# Reading a nanobody interface on an archaeal AMMECR1 protein

The nanobody covered a mixed surface on its target, an archaeal AMMECR1 domain-containing protein. Strands, loops and helices met there, setting hydrophobic side chains among acidic and basic ones.

Target sequence: MLAQIEGKTLLKIAVNAINKKRGLPKDNFLKEKKGVFVTLTMKGELRGCIGLPFPVKPLGEAVIEAAESAAYADPRFPPISEDEKKDLVTEVSVLSTPVPVKLEDIKKGDGVILEYGFRNALFLPQVWEELPGKQLFLEQLSIKAGLNPDDYKKANFKKFSVQAFKTE

Starting nanobody (VHH): QVQLVESGGGLVQAGGTLKLSCAASGSLRLFDRLAWYRQAPGKQRELVASITKSGRTNYADSVKGRFTISKDNAENTLYLRMNSLKPEDTAVYYCKAISRYFPDGGEYWGQGTQVTVSS

Folding the sequences together gives this model.
Amino acid sequence: MLAQIEGKTLLKIAVNAINKKRGLPKDNFLKEKKGVFVTLTMKGELRGCIGLPFPVKPLGEAVIEAAESAAYADPRFPPISEDEKKDLVTEVSVLSTPVPVKLEDIKKGDGVILEYGFRNALFLPQVWEELPGKQLFLEQLSIKAGLNPDDYKKANFKKFSVQAFKTE
Amino acid sequence: QVQLVESGGGLVQAGGTLKLSCAASGSLRLFDRLAWYRQAPGKQRELVASITKSGRTNYADSVKGRFTISKDNAENTLYLRMNSLKPEDTAVYYCKAISRYFPDGGEYWGQGTQVTVSS
Repeated sequence: MLAQIEGKTLLKIAVNAINKKRGLPKDNFLKEKKGVFVTLTMKGELRGCIGLPFPVKPLGEAVIEAAESAAYADPRFPPISEDEKKDLVTEVSVLSTPVPVKLEDIKKGDGVILEYGFRNALFLPQVWEELPGKQLFLEQLSIKAGLNPDDYKKANFKKFSVQAFKTE
Repeated sequence: QVQLVESGGGLVQAGGTLKLSCAASGSLRLFDRLAWYRQAPGKQRELVASITKSGRTNYADSVKGRFTISKDNAENTLYLRMNSLKPEDTAVYYCKAISRYFPDGGEYWGQGTQVTVSS
């Protein structure tokens, strides 16, 4: 788990990336390969969200890329304008390395990856707030993967945890 | 993939009322924004109304006071109630959904339903 000061460092990196200021501290934790999501909201509403869920690049670089993409390259939204920046709330979510999990061992609060053939889908832990029942959660994960609702019973799963840090 | 299916279109006299439905295969609780768009022949697709997760609504000026967007999370259905219909409202109506939980392409469209308003 990251310390609160390390979380503050990630937020500073993300905010700097959105402001097109690239500097990367030399801290060792930033060199570890971790999956990340950056979520941007304005006045409580989604404004951009891009993830690099697999731990293929160093955490510091992953946060820069995800933050820049959420702000300027999320195809669902126009690029962030200068006047929007003052109202922008930035959240950095750091993912643990996914581990295999049996269907019966999936619990509320897990981040979950469904894999079935070449199809996959991922729900972050916060989805449990919207879908508190396990059956409903897994049915919706199947649908997100392009499967029938009950196909999760034939799928493979991985679980992960998330540690989130948010500007105020 | 999450599917959206519109229904409730048809032929109606000017001044009439229609209620469009958009049934989602997934839970509406997963969407940050739901919307109705329309496209008249020879025109670009335009926003009619939208509703956010928190319930905040927006309307095109041409439909304010006549159209009402709403959603029913229990039924996974988005609605558009259209009152005082005019011939200018004739179009194919599409529903659209956007979700933060689908960051790899969380924009979804229905196939559309025809609304025809006769004078």

Residues are numbered sequentially along each chain, not by an antibody scheme. All structures and outcomes here were computed, and none came from an assay. Each design was made from, and compared with, the parent sequence, meaning the best one so far. Substitutions were always in the binder.

## 1. Position 102 in CDR3

Tyrosine in place of Phe102 left predicted affinity about level, and the parent sequence stayed. Both rings lay against target Lys144, and the added hydroxyl found no steady partner. Elsewhere, binder Glu107 came to rest on target Arg76.

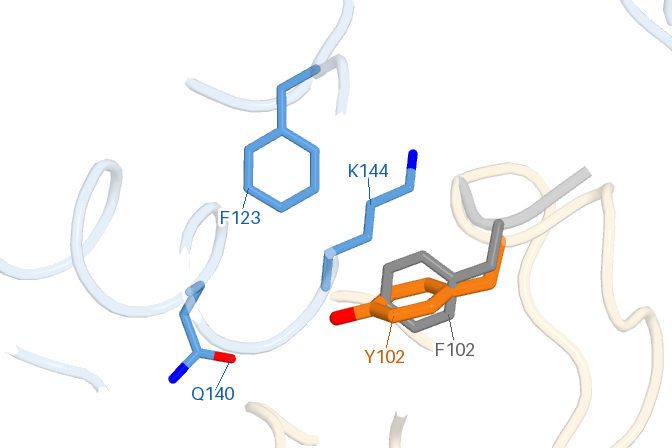
Tyrosine in place of Phe102, with the old side chain gray, the new one orange, and target Phe123, Gln140 and Lys144 blue. Only one of the repeated predictions is pictured each time, with dashes for its possible hydrogen bonds; a bond that most other predictions lack is treated as absent in the text.

## 2. Position 27 in CDR1

With lysine in place of Ser27, the design performed much like the parent sequence in silico and was not kept. Lysine preserved serine's packing and backbone hydrogen bond with target Gln140, while its long hydrocarbon stem also reached Leu131 and Leu136. That extra contact brought no clear benefit.

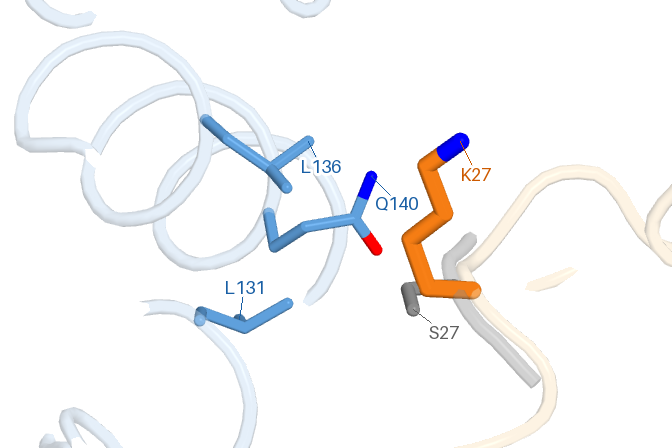
Lysine in place of Ser27, with target Leu131, Leu136 and Gln140.

## 3. Position 53 in CDR2

Arginine in place of Lys53 made little difference to the modelled interaction, so lysine remained. Either positive side chain formed a salt bridge with target Glu130. The bridge between binder Arg56 and target Glu45 disappeared without evident cost.

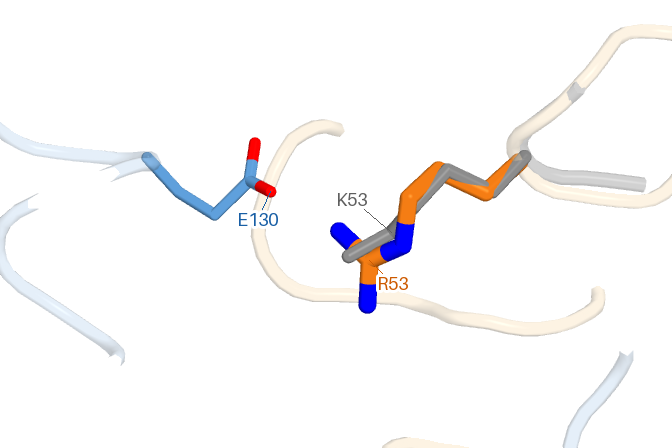
Arginine in place of Lys53, with target Glu130.

## 4. Position 56 in CDR2

Tyrosine in place of Arg56 held predicted affinity steady and was set aside. Arginine had paired with the negative charge of target Glu45, which the neutral ring only grazed. That salt bridge therefore seemed dispensable.

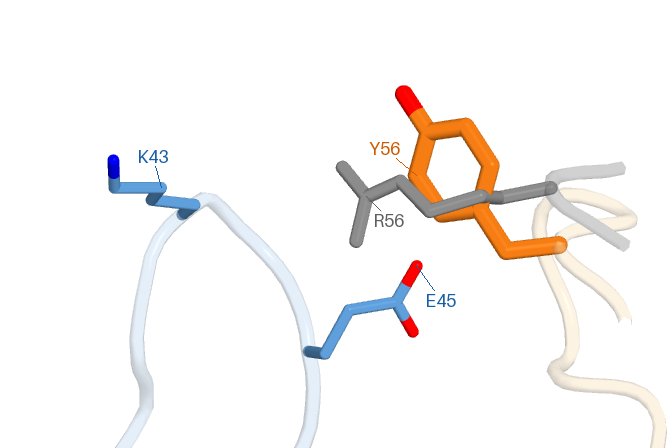
Tyrosine in place of Arg56, with target Lys43 and Glu45.

## 5. Position 33 in CDR1

The design with asparagine in place of Arg33 matched the parent sequence in silico without replacing it. Arginine had only brushed target Leu46, and the shorter asparagine made no lasting contact. There was probably little to lose here.

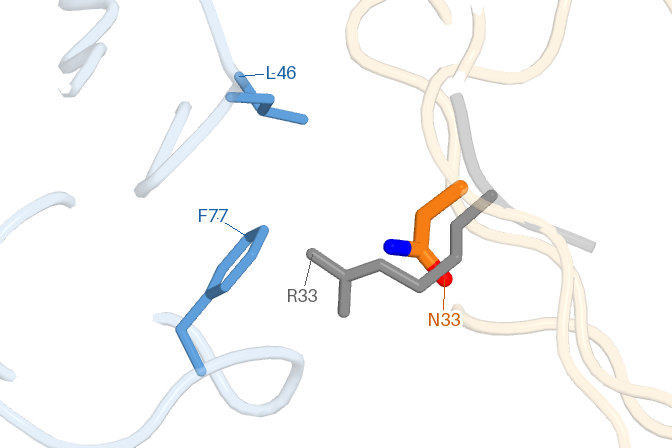
Asparagine in place of Arg33, with target Leu46 and Phe77.

## 6. Position 53 in CDR2

Histidine in place of Lys53 left the modelled interaction about as strong as before, and was not adopted. A hydrogen bond to target Glu130 replaced the salt bridge, suggesting that a polar partner could serve without a full positive charge.

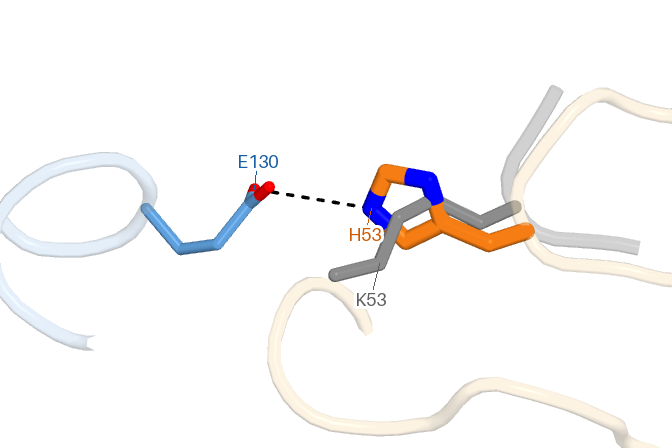
Histidine in place of Lys53, with target Glu130.

## 7. Position 56 in CDR2

Serine in place of Arg56 produced no clear change in predicted affinity, and the parent sequence stood. The small side chain scarcely reached target Glu45, so the salt bridge was again missing. In CDR3, binder Tyr101 gained a hydrogen bond to target Glu130, Asp104 a salt bridge to target Lys144, and Glu107 contact with target Arg76, which may have compensated.

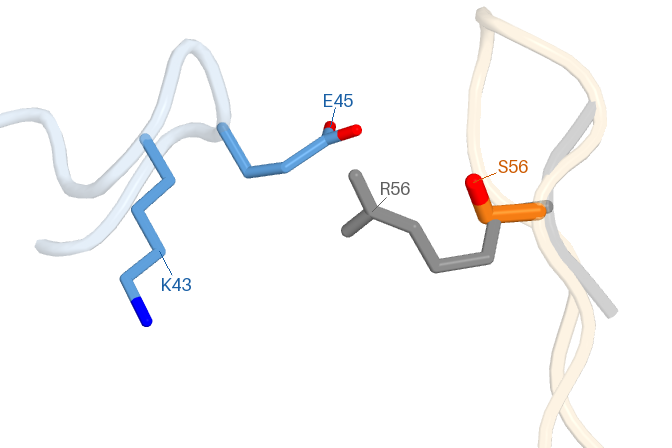
Serine in place of Arg56, with target Lys43 and Glu45.

## 8. Position 106 in CDR3

With lysine in place of Gly106, the design outperformed the parent sequence in silico and succeeded it. Both residues merely skimmed target Arg76, so direct contact did not explain the gain. However, binder Phe102 acquired a backbone hydrogen bond to Arg76, and binder Pro103 settled against target Cys49 and Ile50. Glycine allows unusual backbone freedom, and replacing it may have steadied the loop.

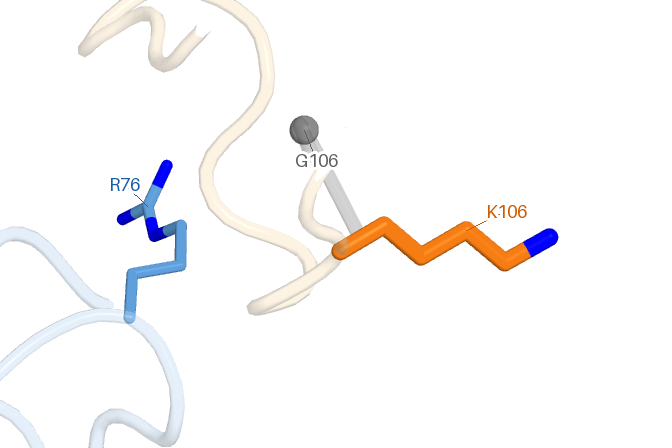
Lysine in place of Gly106, with target Arg76.

## 9. Positions 27 and 103 in CDR1 and CDR3

Lysine in place of Ser27, together with aspartate in place of Pro103, raised predicted affinity. Both joined Lys106 in the new parent sequence.

Lys27 again added target Leu131 and Leu136 to serine's contacts with Gln140. Proline had lain on target Phe37, Cys49 and Ile50, whereas aspartate packed against target Arg76 and formed a salt bridge with it. Binder Arg29 gained a hydrogen bond to the backbone of target Glu130, while binder Phe102 lost its bond to Arg76. Lys27 alone had been neutral earlier, hinting that the new charge pair mattered, but aspartate was never tested alone.

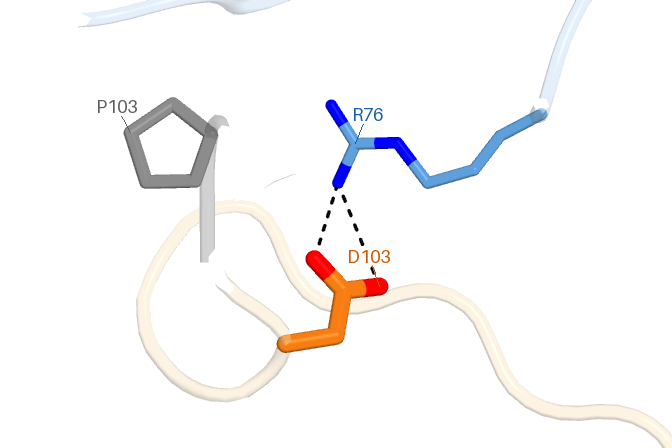
Aspartate in place of Pro103, with target Arg76 and the old binder overlaid on the new pose.

## 10. Positions 30 and 98 in CDR1 and CDR3

Phenylalanine in place of Leu30 and leucine in place of Ile98 made the modelled interaction far weaker, and both were discarded. Leu30 had rested on target Leu131, and Ile98 on target Arg76 and Phe77. The new design could not be placed reliably, so its contacts were unknown. Both substitutions preserved hydrophobicity, suggesting that shape mattered, though either or both could have been responsible.

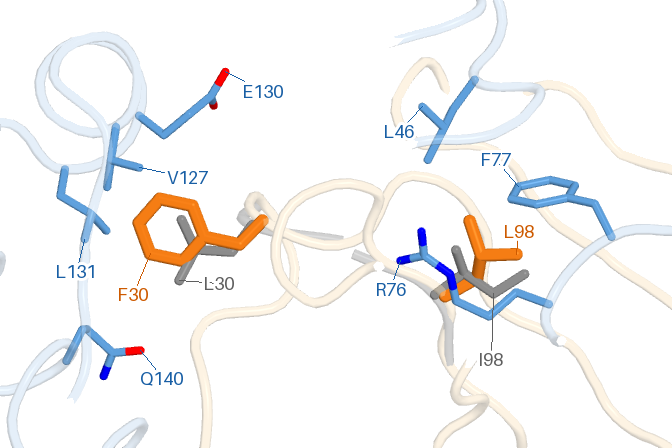
Phenylalanine in place of Leu30 and leucine in place of Ile98, overlaid on the earlier pose, with target residues including Arg76, Phe77 and Leu131.

## 11. Positions 53 and 99 in CDR2 and CDR3

With asparagine in place of Lys53 and glutamate in place of Ser99, predicted affinity fell sharply, and neither was kept. Asparagine lost lysine's link to target Glu130. Ser99 had made a backbone hydrogen bond to target Arg76, while glutamate formed a salt bridge with target Lys144 instead.

The binder also shifted. Its Arg100 paired with target Glu130, and its Phe102 met target Ile50 and Pro75. Meanwhile binder Asp32, Thr52 and Ile98 lost their packing on target Leu46, Glu45 and Phe77, respectively. The new contacts apparently could not make up for those lost, and neither substitution could be singled out.

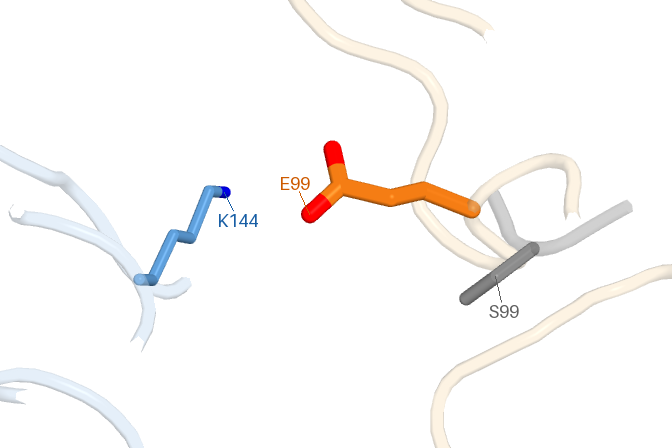
Glutamate in place of Ser99, with target Lys144.

## 12. Position 100 in CDR3

The design with tyrosine in place of Arg100 underperformed by a wide margin in silico and was dropped. Arginine had lain along Leu46 and Cys49 on the target's strands. No dependable pose emerged with tyrosine, perhaps because a rigid, neutral ring could not stand in for a long, flexible, positive side chain.

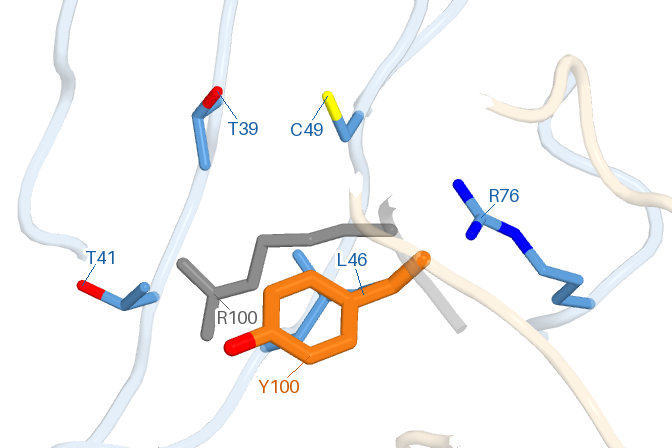
Tyrosine in place of Arg100, with target residues including Leu46, Cys49 and Arg76.

## 13. Position 100 in CDR3

Aspartate in place of Arg100 greatly weakened the modelled interaction, so arginine stayed. Again the binder's placement was uncertain. Aspartate reversed the charge and removed most of the length available to pack on target Leu46 and Cys49. Since tyrosine had also fared poorly, bulk alone seemed insufficient, and arginine's reach, charge or both probably mattered.

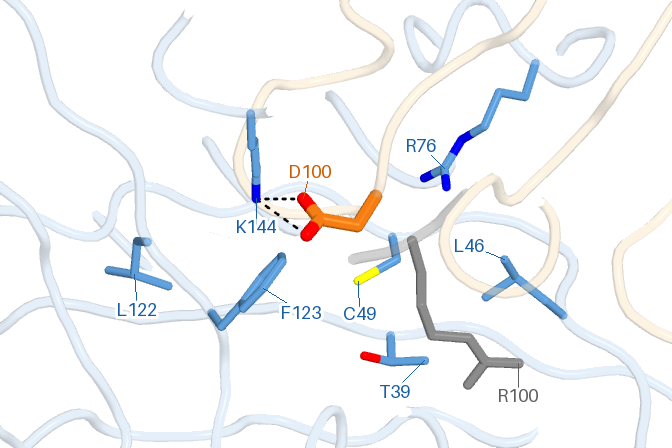
Aspartate in place of Arg100, with target residues including Leu46, Cys49 and Arg76.

## 14. Positions 103 and 107 in CDR3

Proline in place of Asp103, combined with alanine in place of Glu107, lowered predicted affinity, and the parent sequence was retained. Proline gave up the salt bridge with target Arg76, returned to target Phe37, Cys49 and Ile50, and made a backbone hydrogen bond with target Gly51. Alanine kept glutamate's contact with Arg76 but lost target Pro75. Binder Arg100 also left target Cys49, while binder Tyr101 gained a hydrogen bond to target Glu130. Removing acidic groups near Arg76 was a plausible cause, though the substitutions were not separated.

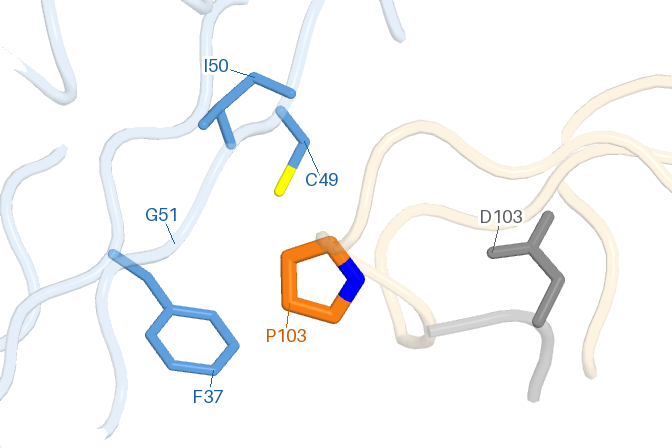
Proline in place of Asp103, with target Phe37, Cys49, Ile50 and Gly51 and the old binder overlaid on the new pose.

## 15. Position 106 in CDR3

With histidine in place of Lys106, the design underperformed in silico and went no further. Both residues hardly met target Arg76, and binder Leu30 gained contact with target Glu130, so the contacts did not explain the decline. Simply avoiding glycine may not have been enough; lysine's charge or its effect on loop shape could have contributed.

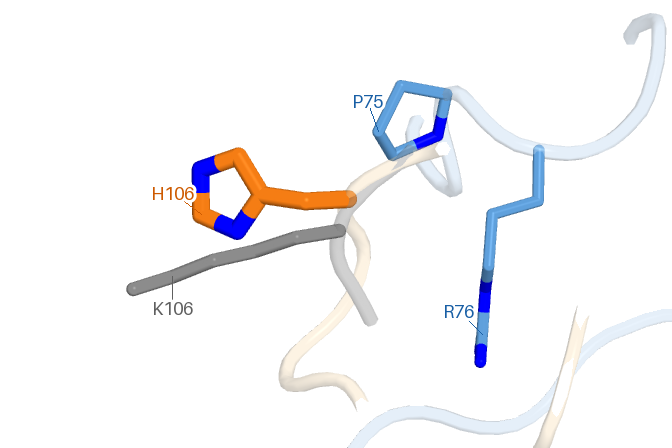
Histidine in place of Lys106, with target Pro75 and Arg76.

## 16. Position 102 in CDR3

Tyrosine in place of Phe102 strengthened the modelled interaction and was carried forward. Phenylalanine had by now been lying against target Phe123, Ile143 and Lys144. Tyrosine kept Phe123 and Lys144 and added a hydrogen bond to target Gln140. Binder Lys27 lost its backbone bond to Gln140, while binder Leu30 gained packing on target Val127 and Glu130. This substitution had been neutral in the first design, so the intervening changes may have positioned the ring to use its hydroxyl.

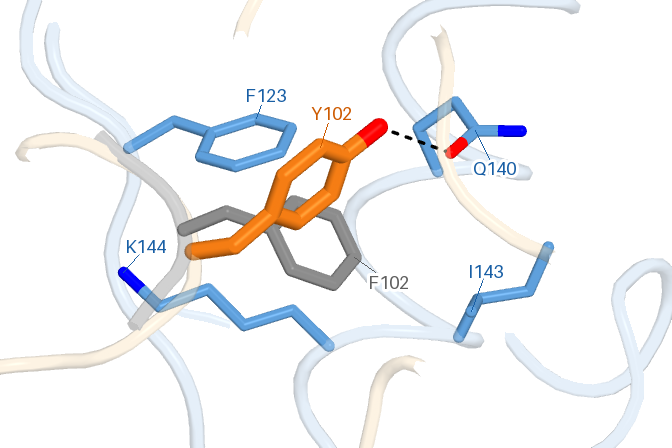
Tyrosine in place of Phe102, with target Phe123, Gln140, Ile143 and Lys144.

## What this target wants from a binder

Design 16 was the overall best, carrying Lys27, Tyr102, Asp103 and Lys106. It far outperformed the starting nanobody in silico, and its interface was predicted with confidence.

Final sequence: QVQLVESGGGLVQAGGTLKLSCAASGKLRLFDRLAWYRQAPGKQRELVASITKSGRTNYADSVKGRFTISKDNAENTLYLRMNSLKPEDTAVYYCKAISRYYDDGKEYWGQGTQVTVSS

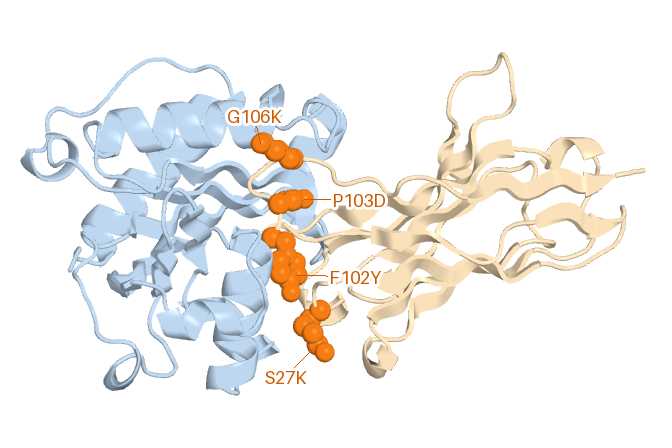
The final complex, with the target pale blue, the binder pale orange and the side chains that differ from the start as orange spheres.

The predictions favored an interface carried largely by CDR3. Binder Ile98 packed on target Arg76 and Phe77, Ser99 made a backbone hydrogen bond to Arg76, and the long, basic Arg100 lay along target Leu46 and Cys49. Binder Tyr101 covered target Gln126 and Val127, while Tyr102 combined aromatic packing with a hydrogen bond to target Gln140. Acidic side chains at binder positions 103 and 104 complemented target Arg76 and Lys144. Lysine was preferred at 106 despite minimal contact.

Around that core, the models favored keeping the aliphatic binder Leu30 against target Val127 and Leu131, and a residue at 53 able to bond with target Glu130. Binder positions 33 and 56 tolerated the changes tried. The predictions argued against tyrosine or aspartate at 100 and histidine at 106. They also disfavored Phe30 with Leu98, Asn53 with Glu99, and Pro103 with Ala107, each tested only as a pair in its parent sequence.